# Designing a minibinder against an Imm1 family immunity protein

The target is an Imm1 family immunity protein from Actinomycetes.

Target sequence: MFITSASVDDNETYVEREFAAGELCDELVVELVRSLDGRRHTLVTLSPGGEAHLAIGGSARDGLVGYVTEDNAVFYNLRSRAAKAQGRVTVVAGGQPGEYDGAAVVSLEEAFAAAVHYAQTGGRAEELAWEVAT

Starting binder sequence: MTNQEKLPAVASDEFVERTREKVKTAEGSEKNFLTKVLFLLNYYRSGLAEYSDENSKGVVEVLLKAEKVAS

All structures and binding outcomes here are computed predictions, not measurements.

## Design 1: L38T

The binder bearing L38T is predicted to perform like the starting design, which remains the running best. In helix 3, the smaller threonine keeps leucine's contact with target N72 and also meets F75. Elsewhere, binder F39 gains target V65, while some contacts fade, including the hydrogen bond from binder K31 to the target G50 backbone. These changes may offset one another.

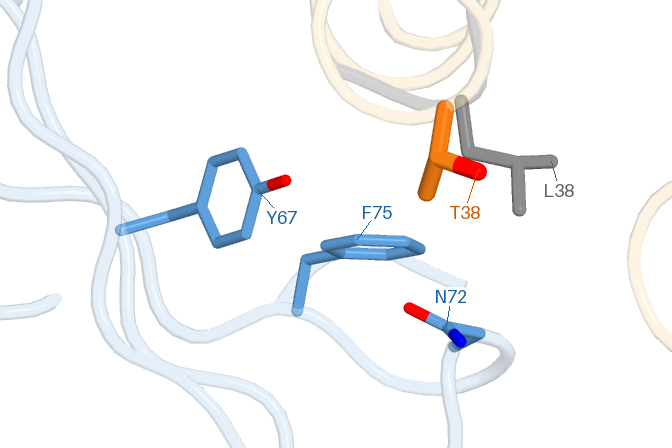
L38T beside target Y67, N72 and F75, with the old side chain gray, the new one orange and target residues blue. Throughout, dashed lines are the polar contacts of just the one model drawn; the text follows the consensus of the predictions, so the two can differ.

## Design 2: N42D

Predicted binding under N42D is preserved, and the running best stays. This helix 3 asparagine rests against target F75 and hydrogen-bonds to N77. Aspartate keeps only the F75 contact, while binder N32 gains a hydrogen bond to target E16. The N77 bond alone therefore seems dispensable.

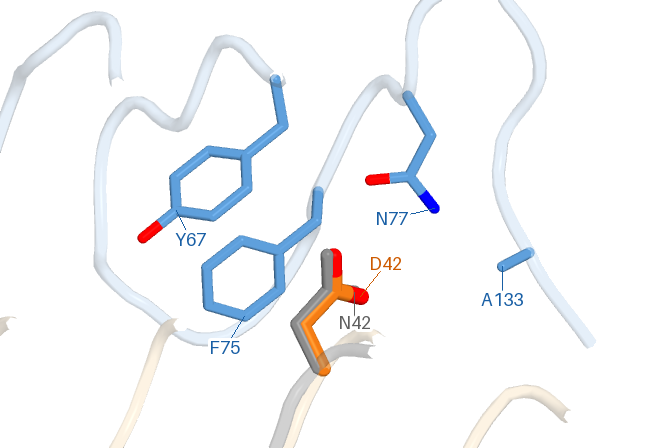
N42D with target Y67, F75, N77 and A133.

## Design 3: N42H

For the N42H variant, the predicted strength of binding grows. Histidine retains the F75 contact and the N77 hydrogen bond, and also reaches target Y67. A flat, polar ring plausibly suits this site because it can lie against aromatic neighbors while still hydrogen-bonding. N42H is carried forward in the new running best.

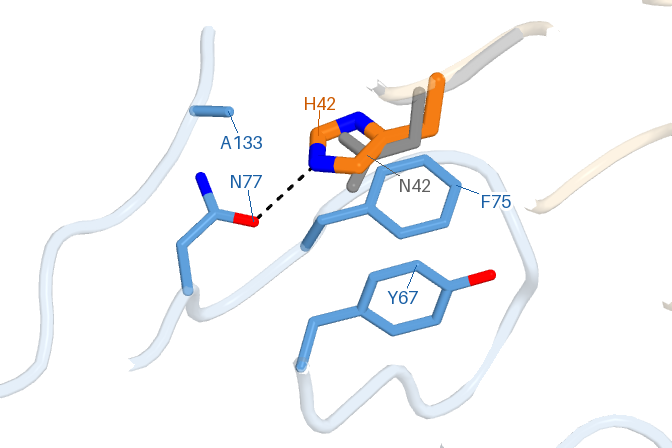
N42H with target Y67, F75, N77 and A133.

## Design 4: G28W, K31Q and L40S

The binder bearing G28W, K31Q and L40S is predicted to fall far below the running best. Loop residue 28, formerly just grazing target E18, now sets a bulky ring against V15. In helix 3, Q31 lacks lysine's hydrogen bond to target G50, and S40 still meets target Q96 but offers less nonpolar surface. Binder N32 gains contacts, while helix 2 loses its hold on target E51, D71 and A73. No single substitution can be blamed, and none is kept.

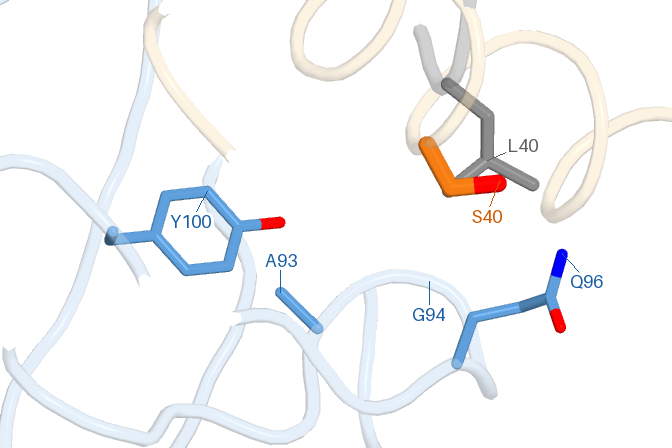
L40S with target A93, G94, Q96 and Y100.

## Design 5: K24N, K31S and L48M

Under K24N, K31S and L48M, predicted binding is impaired, so all are dropped. In helix 2, N24 still touches target E51. The short S31 loses the G50 hydrogen bond and finds no lasting partner. Loop residue M48 keeps the N77 contact and the backbone hydrogen bond with target D101, but no longer nestles against D101. The losses may add up, although the G50 bond also vanishes in design 1 at no net cost.

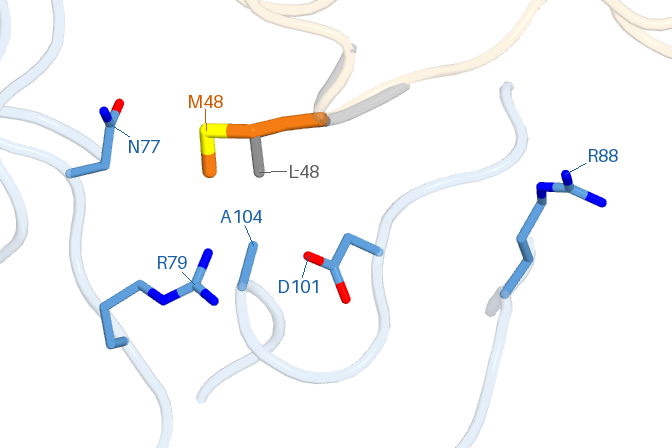
L48M with target N77, R79, R88, D101 and A104.

## Design 6: H42R, N55G and V59I

For the variant with H42R, N55G and V59I, the modelled strength of binding shrinks, and the running best stays. Arginine keeps histidine's partners, target Y67, F75 and N77. In helix 4, position 55 remains marginal, and I59 touches target Q96 without valine's backbone hydrogen bond. Binder V62 also loses Q96 and L48 loses N77, though Y51 gains target P97 and G98. Glycine tends to destabilize helices, so a loosened helix 4 is one possible explanation.

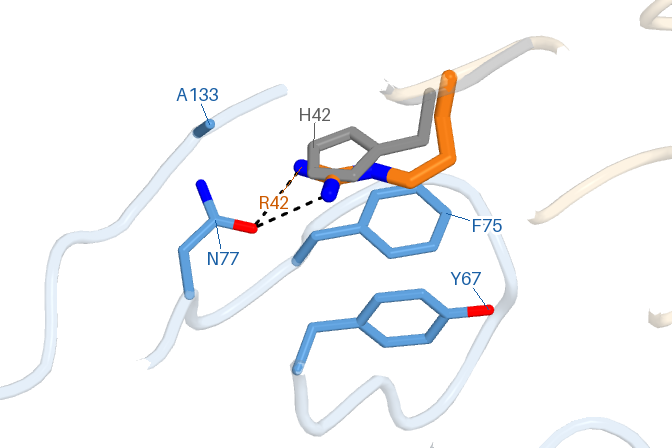
H42R with target Y67, F75, N77 and A133.

## Design 7: V23I, K36G and H42F

The binder bearing V23I, K36G and H42F is expected to underperform the running best by a wide margin, and is set aside. In helix 2, I23 loses valine's faint contact with target N72. Glycine at 36 removes the helix 3 side chain that lay against target L43 and G94. F42 still meets target Y67 and F75 but cannot hydrogen-bond to N77. The binder shifts on the target, and its R20 loses hydrogen bonds to D71 and N72. The damage may come from several changes together.

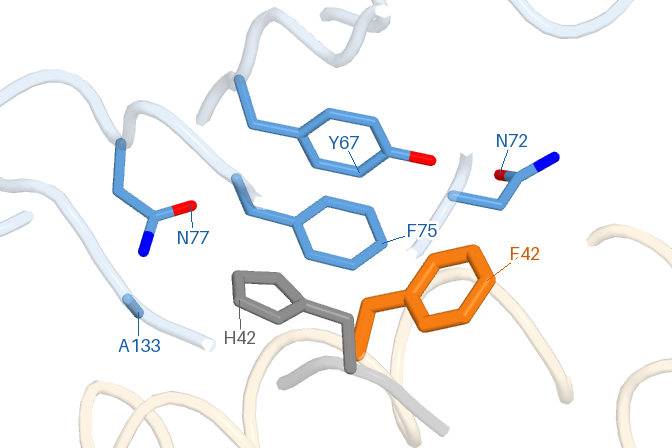
H42F with target Y67, N72, F75, N77 and A133.

## Design 8: R20K

Computed binding under R20K is preserved, leaving the running best unchanged. From helix 2, arginine hydrogen-bonds to the backbone of target D71 and N72. Lysine gives up these bonds but still lies along N72 and A73, suggesting that a long side chain covering this loop is enough.

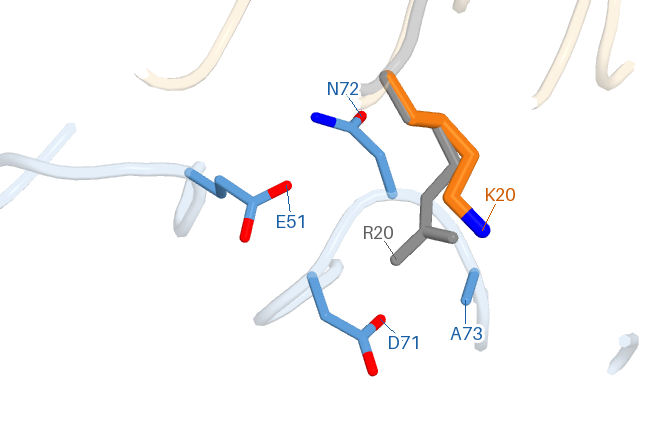
R20K with target E51, D71, N72 and A73.

## Design 9: S29A

For the S29A variant, the predicted strength of binding persists, and the substitution is not adopted here. Serine, early in helix 3, only brushes target E16, and alanine makes no lasting contact. There appears to be little to lose.

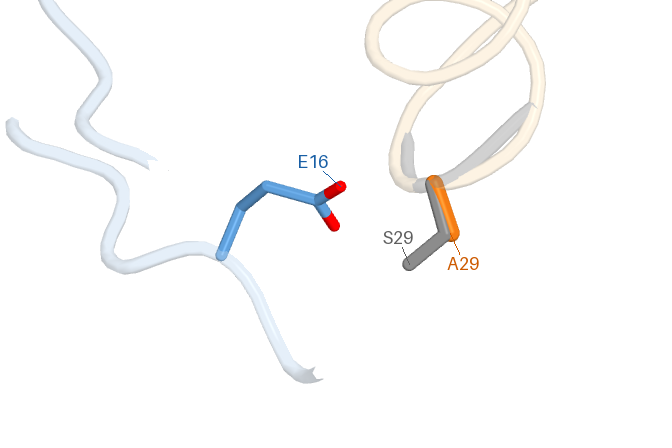
S29A near target E16.

## Design 10: N32R

The binder bearing N32R is predicted to match the running best, which stays. This helix 3 asparagine touches target E16 and hydrogen-bonds to E18, whereas arginine forms salt bridges with both. Complementary charge brings no clear gain, perhaps because pairing these groups costs them favorable interactions with water.

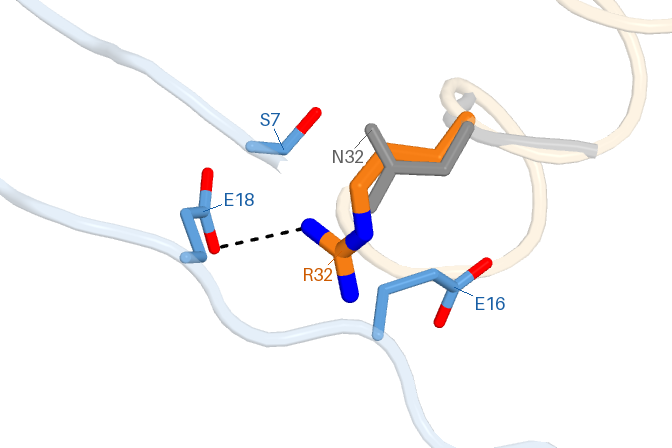
N32R with target S7, E16 and E18.

## Design 11: L48E

Binding under L48E is predicted to be impaired, and leucine is retained. Glutamate keeps the loop's backbone hydrogen bond with target D101 and adds a salt bridge to R79 and a backbone hydrogen bond to R88. However, it gives up leucine's close fit against N77 and D101 and brings negative charge near target E131. Lost packing and repulsion probably outweigh the new bonds.

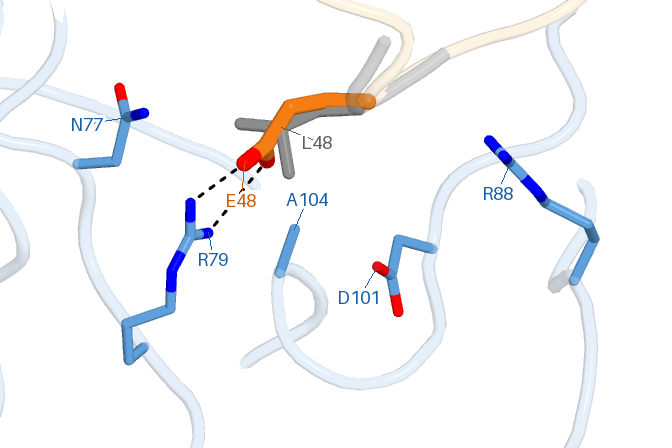
L48E with target N77, R79, R88, D101 and A104.

## Design 12: G28K

For the G28K variant, the modelled strength of binding persists, so the running best stays. Like glycine, lysine at this loop position only skims target E18. An opposite charge nearby seems to offer little without a firm contact.

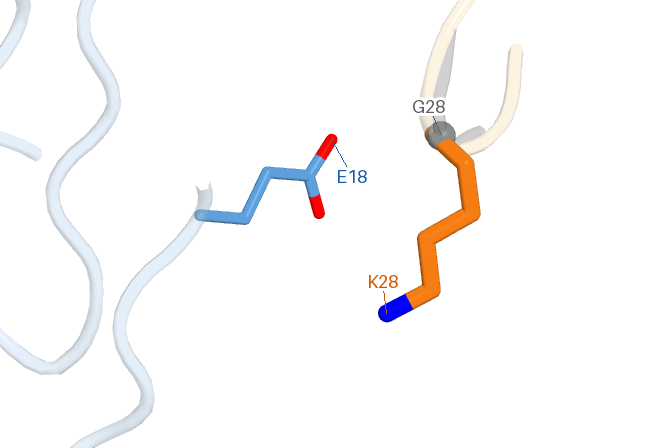
G28K near target E18.

## Design 13: S29A, N32F and N55Q

The binder bearing S29A, N32F and N55Q is predicted to outperform the running best. The backbone of A29 now hydrogen-bonds to target E16. F32 gives up the E18 hydrogen bond and spreads across target S7, V8, D9, E16, L43 and T45, plausibly burying nonpolar surface on the sheet. Where N55 hardly reached target P97, the longer Q55 rests on it and hydrogen-bonds to E99. Binder Y51 gains target P97 and G98, while L48 loses N77 and V62 loses Q96.

S29A alone is neutral, which points toward the other substitutions, but neither is tested by itself. All three are carried forward in the new running best.

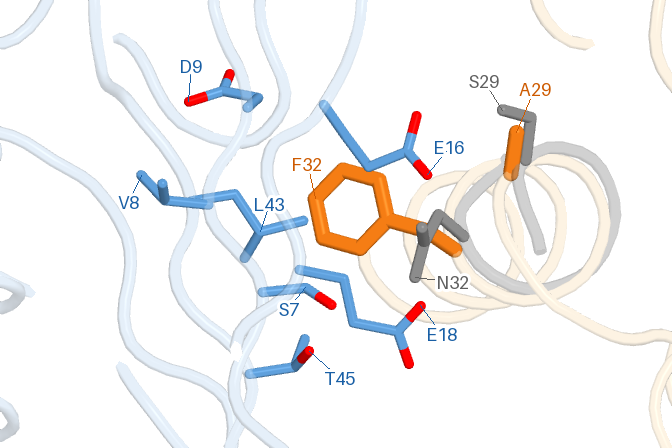
N32F and S29A with target S7, V8, D9, E16, E18, L43 and T45.

## Design 14: K36L, Y51V and Q55M

Under K36L, Y51V and Q55M, predicted binding is severely impaired, and none is kept. L36 retains lysine's contacts with target L43 and G94. In the loop, the small V51 no longer reaches target P97 and G98. M55 touches both but lacks glutamine's hydrogen bond to E99. Losing the ring and that bond may weaken this edge of the interface, though the lost charge at 36 could also matter.

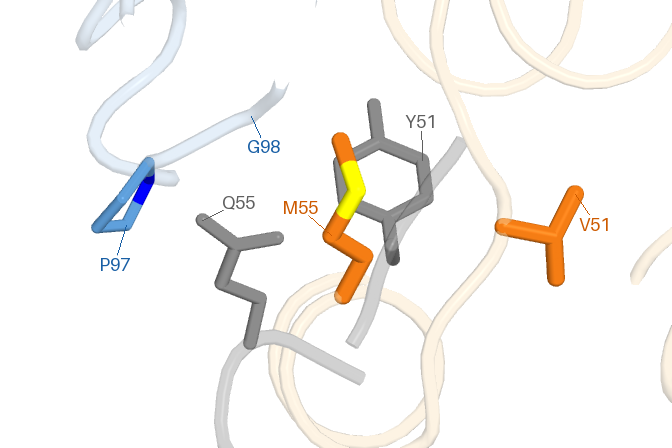
Q55M and Y51V with target P97 and G98, the old binder overlaid on the new pose.

## Design 15: R20F, K31Y and F39S

For the variant with R20F, K31Y and F39S, the computed strength of binding shrinks sharply, and the running best stays. F20 keeps only the contact with target N72. Y31 preserves the hydrogen bond to target G50 and adds one to S47. In helix 3, F39 lay among target L43, A55, Y67 and A93, whereas serine reaches only Y67, with a hydrogen bond. Binder F32 also slips off target V8, D9 and L43. Emptying the hydrophobic site is a likely cause, although F39S is not isolated.

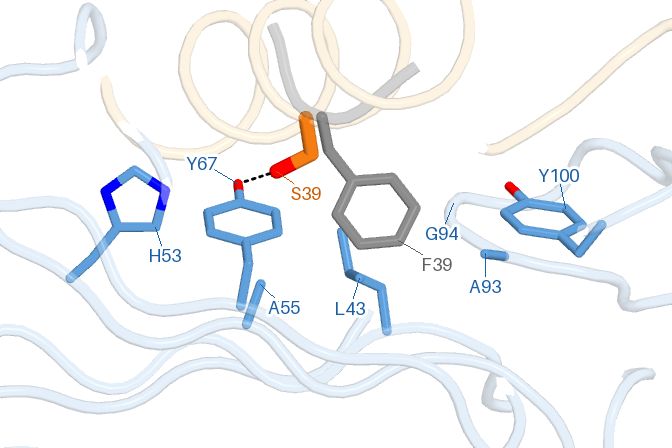
F39S with target L43, H53, A55, Y67, A93, G94 and Y100.

## Design 16: K24L

The binder bearing K24L is expected to perform like the running best and is not adopted. Both side chains lie against target E51, so this helix 2 contact apparently needs no positive charge.

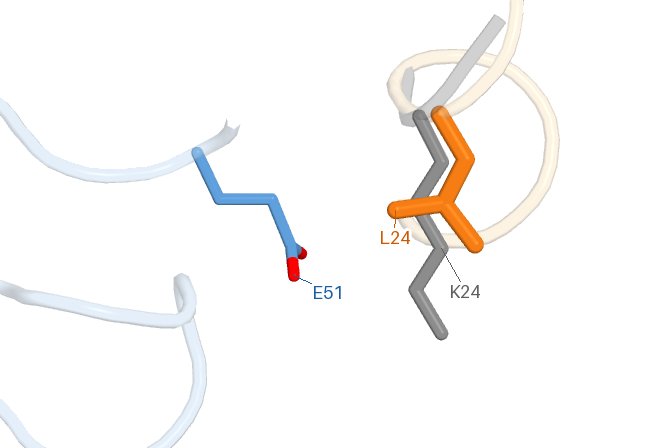
K24L beside target E51.

## The overall best design

Design 13 is the overall best. It carries S29A, N32F, N42H and N55Q, and is predicted to bind far better than the starting design, with a confidently modelled interface.

Final binder sequence: MTNQEKLPAVASDEFVERTREKVKTAEGAEKFFLTKVLFLLHYYRSGLAEYSDEQSKGVVEVLLKAEKVAS

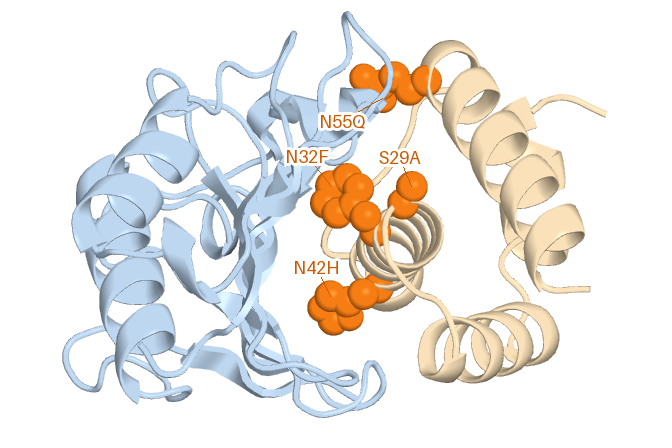
The final complex, with the target pale blue, the binder pale orange and side chains that differ from the start as orange spheres.

## What this target wants from a binder

The predictions favor a helix that lays rings across the target's sheet. Binder F39 occupies the hydrophobic site around target L43, A55, Y67 and A93, F32 covers the patch by V8 and T45, and Y43, never varied, meets V65, Y67 and Y100. At 42, the favored residue is histidine, a polar ring touching target Y67 and F75 while bonding to N77. This is the only gain traced to a single substitution.

Beyond that helix, binder L48 and E50 pair their backbones with target D101 and E99, and leucine is favored over glutamate at 48. Designs with several changes also support a ring at 51 against target P97 and G98, and glutamine at 55 reaching E99. Binder positions 20, 24, 28, 29 and 38 each tolerate the single substitution tried.

The predictions disfavor negative charge near target E131 and combinations that shrink contacting side chains at 36, 39, 40 or 51. Added salt bridges bring no predicted gain in the single substitutions that form them, while both improvements extend close packing and keep or add hydrogen bonds.